The target is a DUF1330 domain-containing protein from Streptomyces.

Target sequence: MPAYIIARSHLKDSSEESKRGMQEYVEAYLRVVEDHPHTHLAQGVVAEVLEGEPREGAYFIQEFPSKEAALEFYHSPEYQKAVAIRQRHSVTEMILVDGAFEYQAD

Starting nanobody (VHH), numbered sequentially along the chain: QVQLVQSGGGLVQAGGSLRLSCAASVRDLNVVKMGWYRQAPGKQRELVADILNTGIDDYADSGKGRFTISRDNAKNTVYLQMNRLKPEDTAVYYCHAILIRITPKDAWGQGTQVTVSS

Backbone model:
């Protein structure tokens, strides 16, 4: 049963330090991804606000093979090092949502 | 197979401006980062600027204040606006992208010559 990490994130400020910090986070994240396969389903930047007030930040939707795989990734020591960088420079909301059904791509 | 197609470049006098473009011809891949590197004759390839899919940009010191990077996520296209060009900006400029669906991979453009005459 697939599961989804859904996140929204924005910089704490626009300083060069924060921008470089988020570049470091992305590099660290990409190194961890190979050991924790998942699929990126969204591009991040909000295309359009359909209802409600605009919210700051970019959105991410990541599909994992299972809820257990998503939790293993999130709690892995390697990813938690990247989380420390991310939390220093950004405000992030992150949730795990169960999939409704098994989806066969092929 | 990922293809990065560059356009722009050319010859310009010092103080002038150029705009570089690079489009990623991909489907079903998230283009996490796009950016520009340059290589002058006899020098190592160096970062000029890059930008995340979130819009977070970063600049090397050499172009800071003169160069602006931007991207259009819907078109998977990155742009480099170069103003107040100097002869030392003369180089081949390479588009770079990091792409992911599951496993990250790099892609590079073919390169475009920028020549700034004094």
């Amino acid at each position: 049963m697939p599961a989804y990490i859904i996140a929204r994130s924005h910089l704490k400020d626009s300083s060069e330090e924060s921008k470089r910090g988020m570049q470091e986070y992305v590099e660290a994240y990409l190194r961890v991804v190979e050991d924790h396969p998942h699929t990126h389903l969204a591009q991040g930047v909000v295309a359009e606000v359909l209802e409600g007030e605009p919210r700051e930040g970019a959105y991410f939707i990541q599909e994992f093979p299972s809820k257990e795989a998503a939790l293993e990734f999130y709690h892995s020591p390697e990813y938690q090092k990247a989380v420390a960088i991310r939390q220093r420079h950004s405000v992030t909301e992150m949730i795990l949502v169960d999939g409704a059904f098994e989806y066969q791509a092929d | 197979q990922v293809q990065l197609v560059q356009s722009g470049g050319g010859l310009v006098q010092a103080g002038g401006s150029l705009r570089l473009s690079c489009a990623a011809s991909v489907r079903d891949l998230n283009v996490v980062k796009m950016g520009w590197y340059r290589q002058a004759p006899g020098k190592q390839r160096e970062l000029v600027a890059d930008i995340l899919n979130t819009g977070i940009d970063d600049y090397a010191d050499s172009g800071k204040g003169r160069f602006t990077i931007s991207r259009d996520n819907a078109k998977n296209t990155v742009y480099l606006q170069m103003n107040r060009l100097k002869p030392e900006d003369t180089a081949v400029y390479y588009c770079h992208a990091i792409l992911i669906r599951i496993t990250p991979k790099d892609a590079w453009g073919q390169g475009t010559q920028v020549t700034v005459s004094s």

All structures and outcomes described here are computed predictions, and none has been measured.

The L29→Q substitution in the binder's CDR1 enhances predicted affinity for the target. Neither leucine nor glutamine makes a persistent target contact here, so the contacts do not explain the gain. An indirect effect of the more polar side chain on the loop is possible. This variant becomes the current lead.

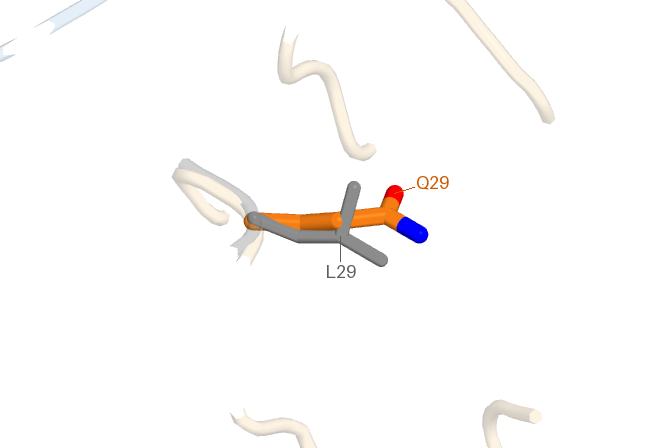
L29→Q, with the old side chain in gray and the new one in orange; target residues, blue in close-ups, are too distant to appear here. In every panel, a dashed line is a polar contact in that particular model; the discussion ignores those that don't recur across predictions.

For D58→N in CDR2, the model expects binding to hold. The neutral amide stays against target Q23 but gives up the aspartate's salt bridge to target R20. Binder I98 and I102 also lose contact with target L30 and H38, respectively. The charge at position 58 seems dispensable, but removing it brings no advantage, and the current lead keeps D58.

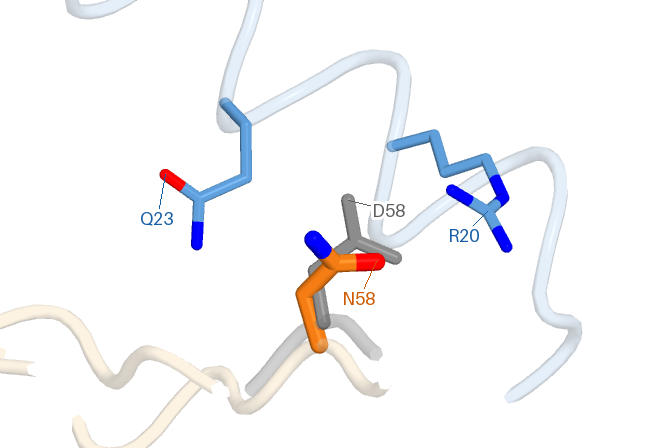
D58→N beside target R20 and Q23.

The predicted consequence of L52→F in CDR2 is greatly weakened binding. Phenylalanine lies against target Q23 and V26, as leucine does, and binder D57 gains a backbone hydrogen bond to target K19. However, the salt bridge from binder K33 to target E27 disappears, as does the packing of binder I56 and K64 against target M22 and E16, respectively. The rigid ring may change how the binder sits along this helix. L52 is retained.

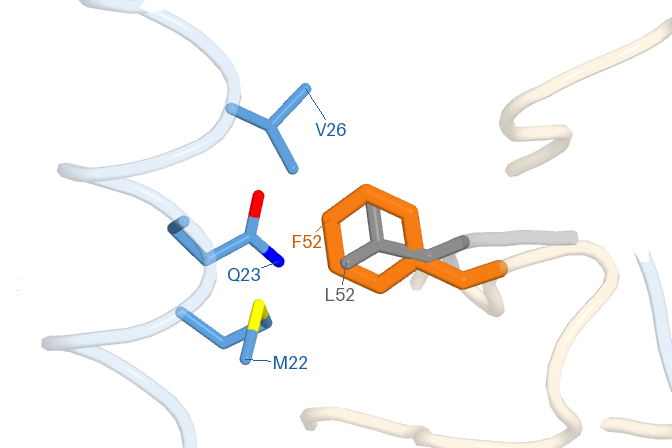
L52→F with target M22, Q23 and V26.

In the model, I98→F in CDR3 appears detrimental to binding. Both side chains contact target L30. Binder N30 gains a hydrogen bond to target H40 and binder P104 reaches target V33, while binder K33 loses its hydrogen bond to target Q23 and binder I102 leaves target H38. The added bulk seems to rearrange neighboring contacts at a net cost, and I98 stays.

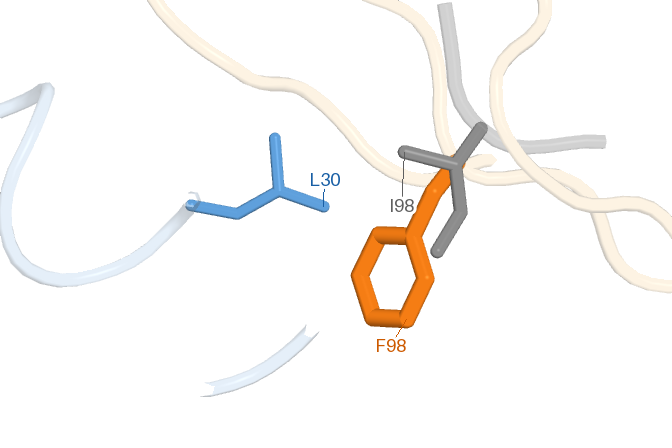
I98→F next to target L30.

L52→R in the binder is expected to lower affinity for the target sharply. The variant cannot be placed reliably on the target, so its contacts are unknown. A long, charged side chain is plausibly a poor replacement where leucine meets target Q23 and the nonpolar V26. The current lead is unchanged.

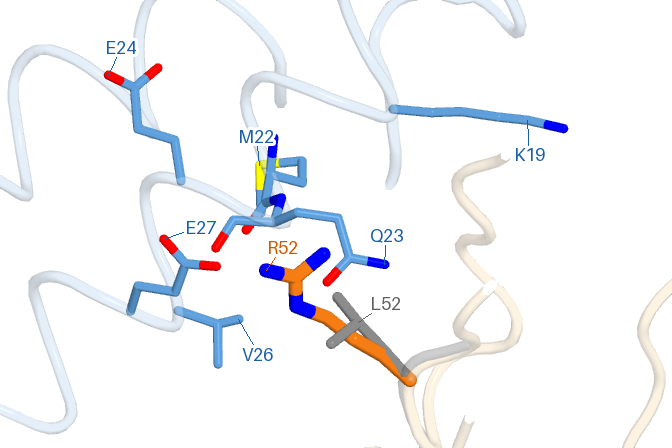
L52→R superimposed on the earlier design's pose, with target K19, M22, Q23, E24, V26 and E27.

The D50→Q substitution in CDR2 enhances computed affinity for the target. Aspartate hydrogen-bonds to target Q23, and glutamine keeps that bond while also resting against the same residue. The longer, uncharged side chain probably fits this polar site more closely, enough to outweigh a lost contact between binder I102 and target H38. The current lead now carries Q29 and Q50.

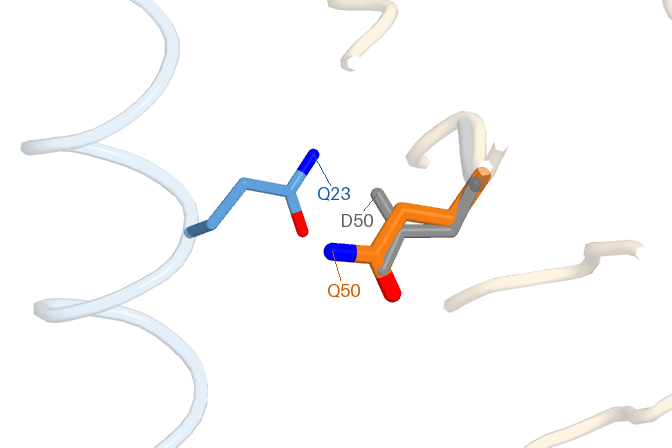
D50→Q beside target Q23.

For D57→W in CDR2, the model expects binding to fall. Aspartate forms a salt bridge with target K19, whereas tryptophan only lies against the lysine. No other contact changes, which suggests that a large aromatic surface is worth less here than a complementary charge. D57 is kept.

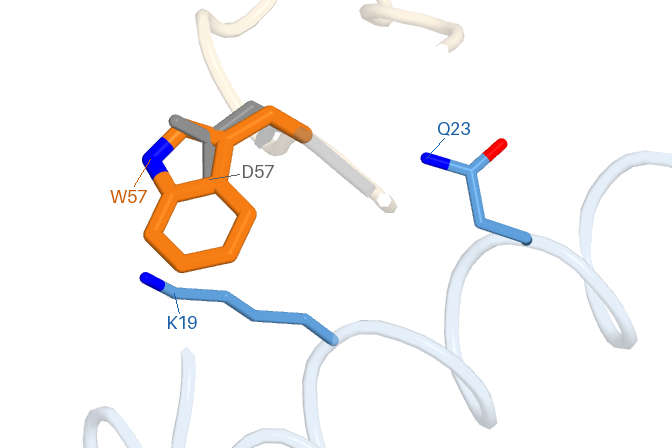
D57→W with target K19 and Q23.

The modelled consequence of L52→Y is weakened binding. Tyrosine keeps leucine's contacts with target Q23 and V26 and extends to M22, while binder N53 and D57 gain hydrogen bonds to target Q43 and K19, respectively. Against this, binder Q50 loses both its hydrogen bond and its packing with target Q23, and binder D58 approaches the like-charged target E16. As with phenylalanine, the salt bridge from binder K33 to target E27 is lost, suggesting that a ring here unsettles the surrounding polar contacts. The variant is set aside.

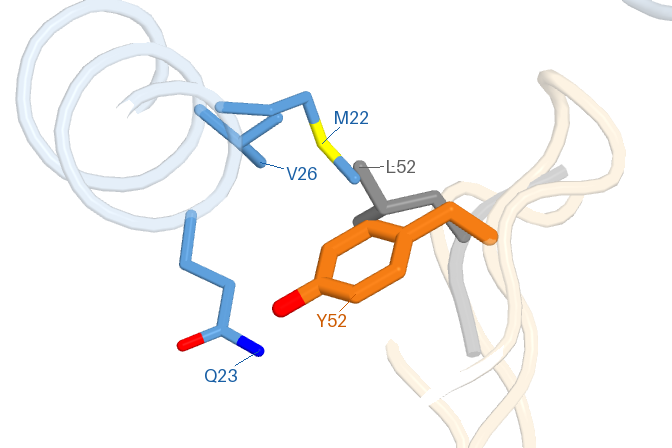
L52→Y with target M22, Q23 and V26.

I102→Q in CDR3 appears inconsequential for predicted binding. Isoleucine touches target P37 and T39; glutamine leaves P37 but stays against T39 and hydrogen-bonds to it. Elsewhere, binder Q50 loses its hydrogen bond to target Q23. The gains and losses may roughly cancel, and the current lead retains I102.

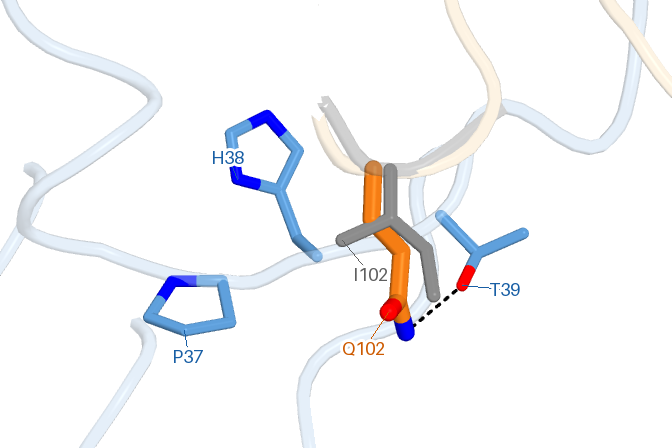
I102→Q alongside target P37, H38 and T39.

Y59→K in the binder's CDR2 is expected to lower affinity for the target. Y59 makes a backbone hydrogen bond to target R20, whereas lysine has no lasting target contact. Binder T54, I56 and D58 lose their packing against target A58, K19 and R20, respectively. New backbone hydrogen bonds link binder V31 to target Q43 and binder Q50 to target Q23, and binder L52 reaches target M22. Such scattered changes suggest that tyrosine helps position CDR2 as a whole. Y59 stays.

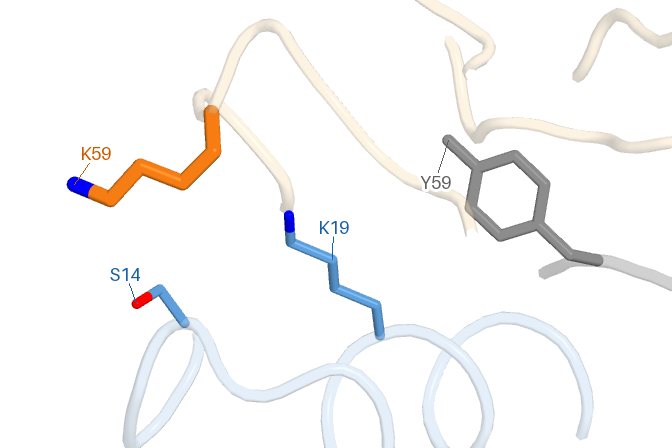
Y59→K, with the old binder superimposed on the new pose and target S14 and K19 shown.

The L52→R substitution, now made with Q50 present, again greatly reduces predicted affinity. Leucine's contacts with target Q23 and V26 give way to a complex too uncertain to interpret. The apparent mismatch of arginine at this partly nonpolar site thus holds with either aspartate or glutamine at binder position 50, and L52 remains.

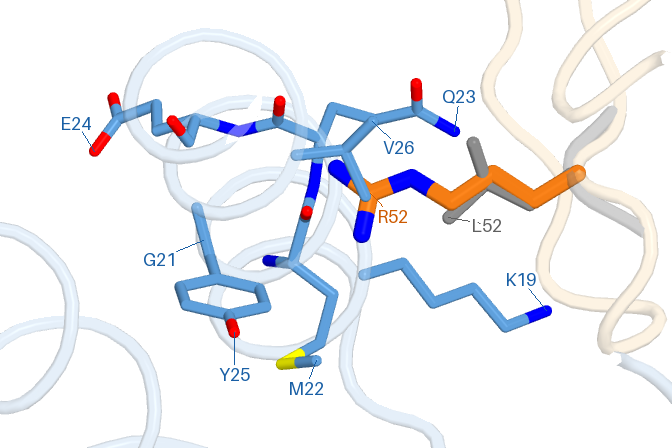
L52→R overlaid on the earlier design's pose, with target K19 and G21 through V26.

For Y59→R, the model expects binding to fall. Like lysine, arginine loses the backbone hydrogen bond to target R20 and finds no stable partner, and the same new contacts appear at binder V31, Q50 and L52. Binder T54 and I56 again separate from target A58 and K19, and here binder D57 also loses its salt bridge to target K19. Neither flexible, positive side chain seems able to support the loop as tyrosine does, so the current lead stands.

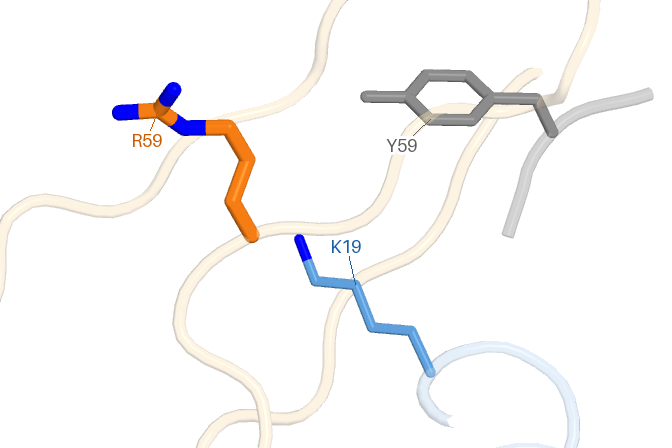
Y59→R near target K19, with the old binder overlaid on the new pose.

The predicted consequence of I56→L in CDR2 is severely weakened binding. Isoleucine sits among target L11, K19 and M22, and leucine keeps L11 and M22 but loses K19. That loss alone hardly explains so large an effect. Because the two side chains differ only in where they branch, the site may be selective for shape as well as hydrophobicity. I56 is retained.

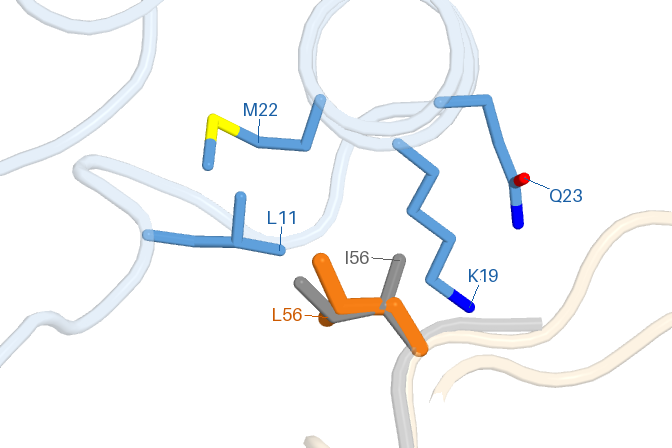
I56→L among target L11, K19, M22 and Q23.

I102→W appears detrimental to modelled binding. Isoleucine's packing against target P37 and T39 is replaced by glancing contacts with target V33, H38 and T39. Binder I100 and T103 gain contacts with target V33 and E34, respectively, but the hydrogen bond between the backbones of binder R101 and target H40 breaks. The indole may be too large for CDR3 to stay aligned with this target strand, and the substitution is not carried forward.

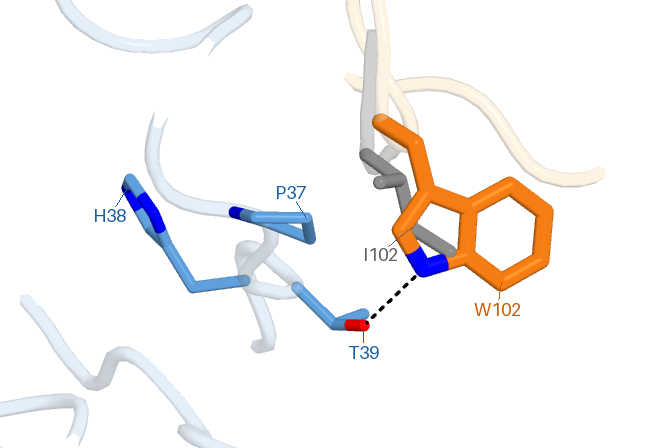
I102→W alongside target P37, H38 and T39.

L52→N in the binder is expected to lower affinity for the target steeply. No dependable arrangement of the complex emerges, so new contacts cannot be assigned. Asparagine is close to leucine in size but polar, which suggests that the site at target Q23 and V26 needs nonpolar character as well as moderate bulk. The current lead keeps L52.

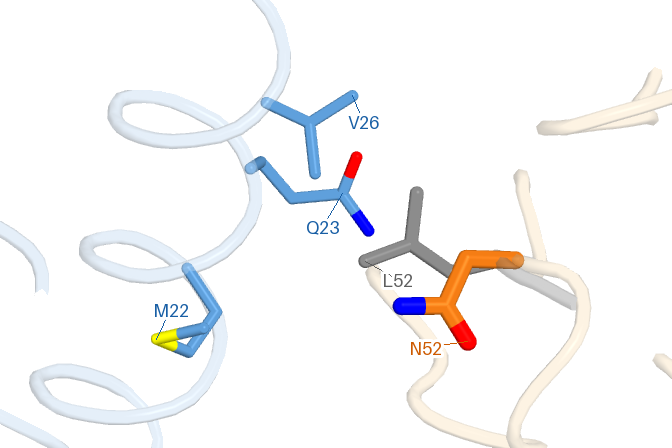
L52→N superimposed on the earlier design's pose, with target M22, Q23 and V26.

The N30→I substitution in CDR1 enhances predicted affinity for the target. Asparagine hydrogen-bonds to the backbone of target H40 and touches target Q43. Isoleucine gives up that bond and lies along target H40, A42 and Q43. In CDR3, R101 gains a further backbone hydrogen bond to target H40 and P104 reaches target E34, although binder I102 leaves target T39. Broader nonpolar coverage of the strand probably outweighs the losses, and I30 joins Q29 and Q50 in the current lead.

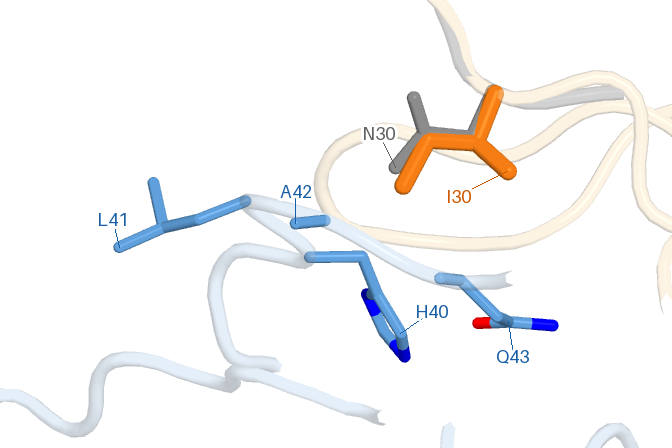
N30→I with target H40, L41, A42 and Q43.

For I102→F, the model expects binding to fall. Isoleucine contacts target P37 in the current lead, whereas phenylalanine contacts target T39 instead, and binder P104 loses target E34. Together with the glutamine and tryptophan variants, this suggests that position 102 tolerates polarity better than aromatic bulk. I102 is kept.

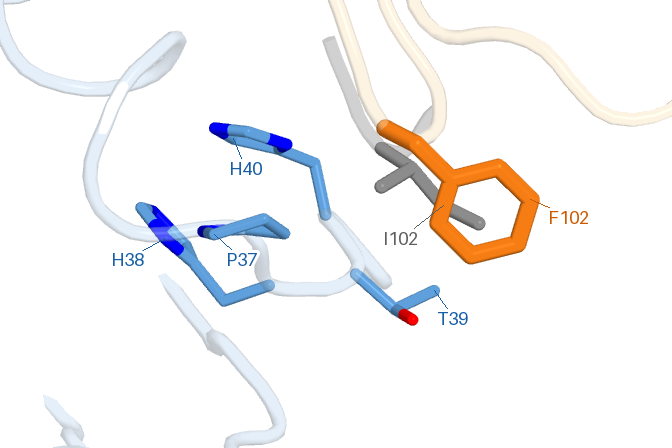
I102→F with target P37, H38, T39 and H40.

The best design overall combines L29→Q, N30→I and D50→Q. It is predicted to bind far better than the starting nanobody, and its interface is modelled with confidence.

Final sequence: QVQLVQSGGGLVQAGGSLRLSCAASVRDQIVVKMGWYRQAPGKQRELVAQILNTGIDDYADSGKGRFTISRDNAKNTVYLQMNRLKPEDTAVYYCHAILIRITPKDAWGQGTQVTVSS

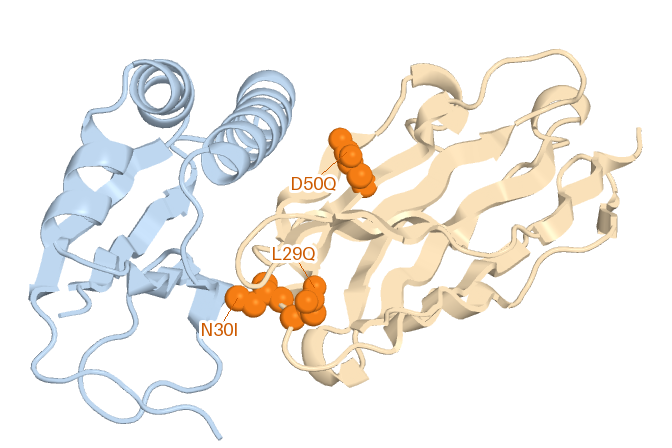
The whole final complex, with the target in pale blue, the binder in pale orange and the side chains that differ from the start as orange spheres.

The predictions favor a binder whose CDR2 fits closely against the target helix bearing K19, M22, Q23 and V26. The most sensitive binder positions tested are the aliphatic L52 and I56. Around them, the favored polar contacts are binder Q50 with target Q23, binder K33 with target Q23 and E27, and an acidic binder D57 with target K19. Tyrosine is preferred at binder position 59, while position 58 accepts aspartate or asparagine.

Along the target strand from H40 to Q43, the predictions favor a nonpolar isoleucine at binder position 30, with glutamine at 29 apparently helping indirectly. CDR3 completes the interface through the R101 backbone at target H40 and through nonpolar I98 and P104 at target L30. The binder substitutions to avoid, according to the model, are aromatic rings at 52, 57, 98 and 102, arginine or asparagine at 52, positive side chains at 59, and even the closely related leucine at 56.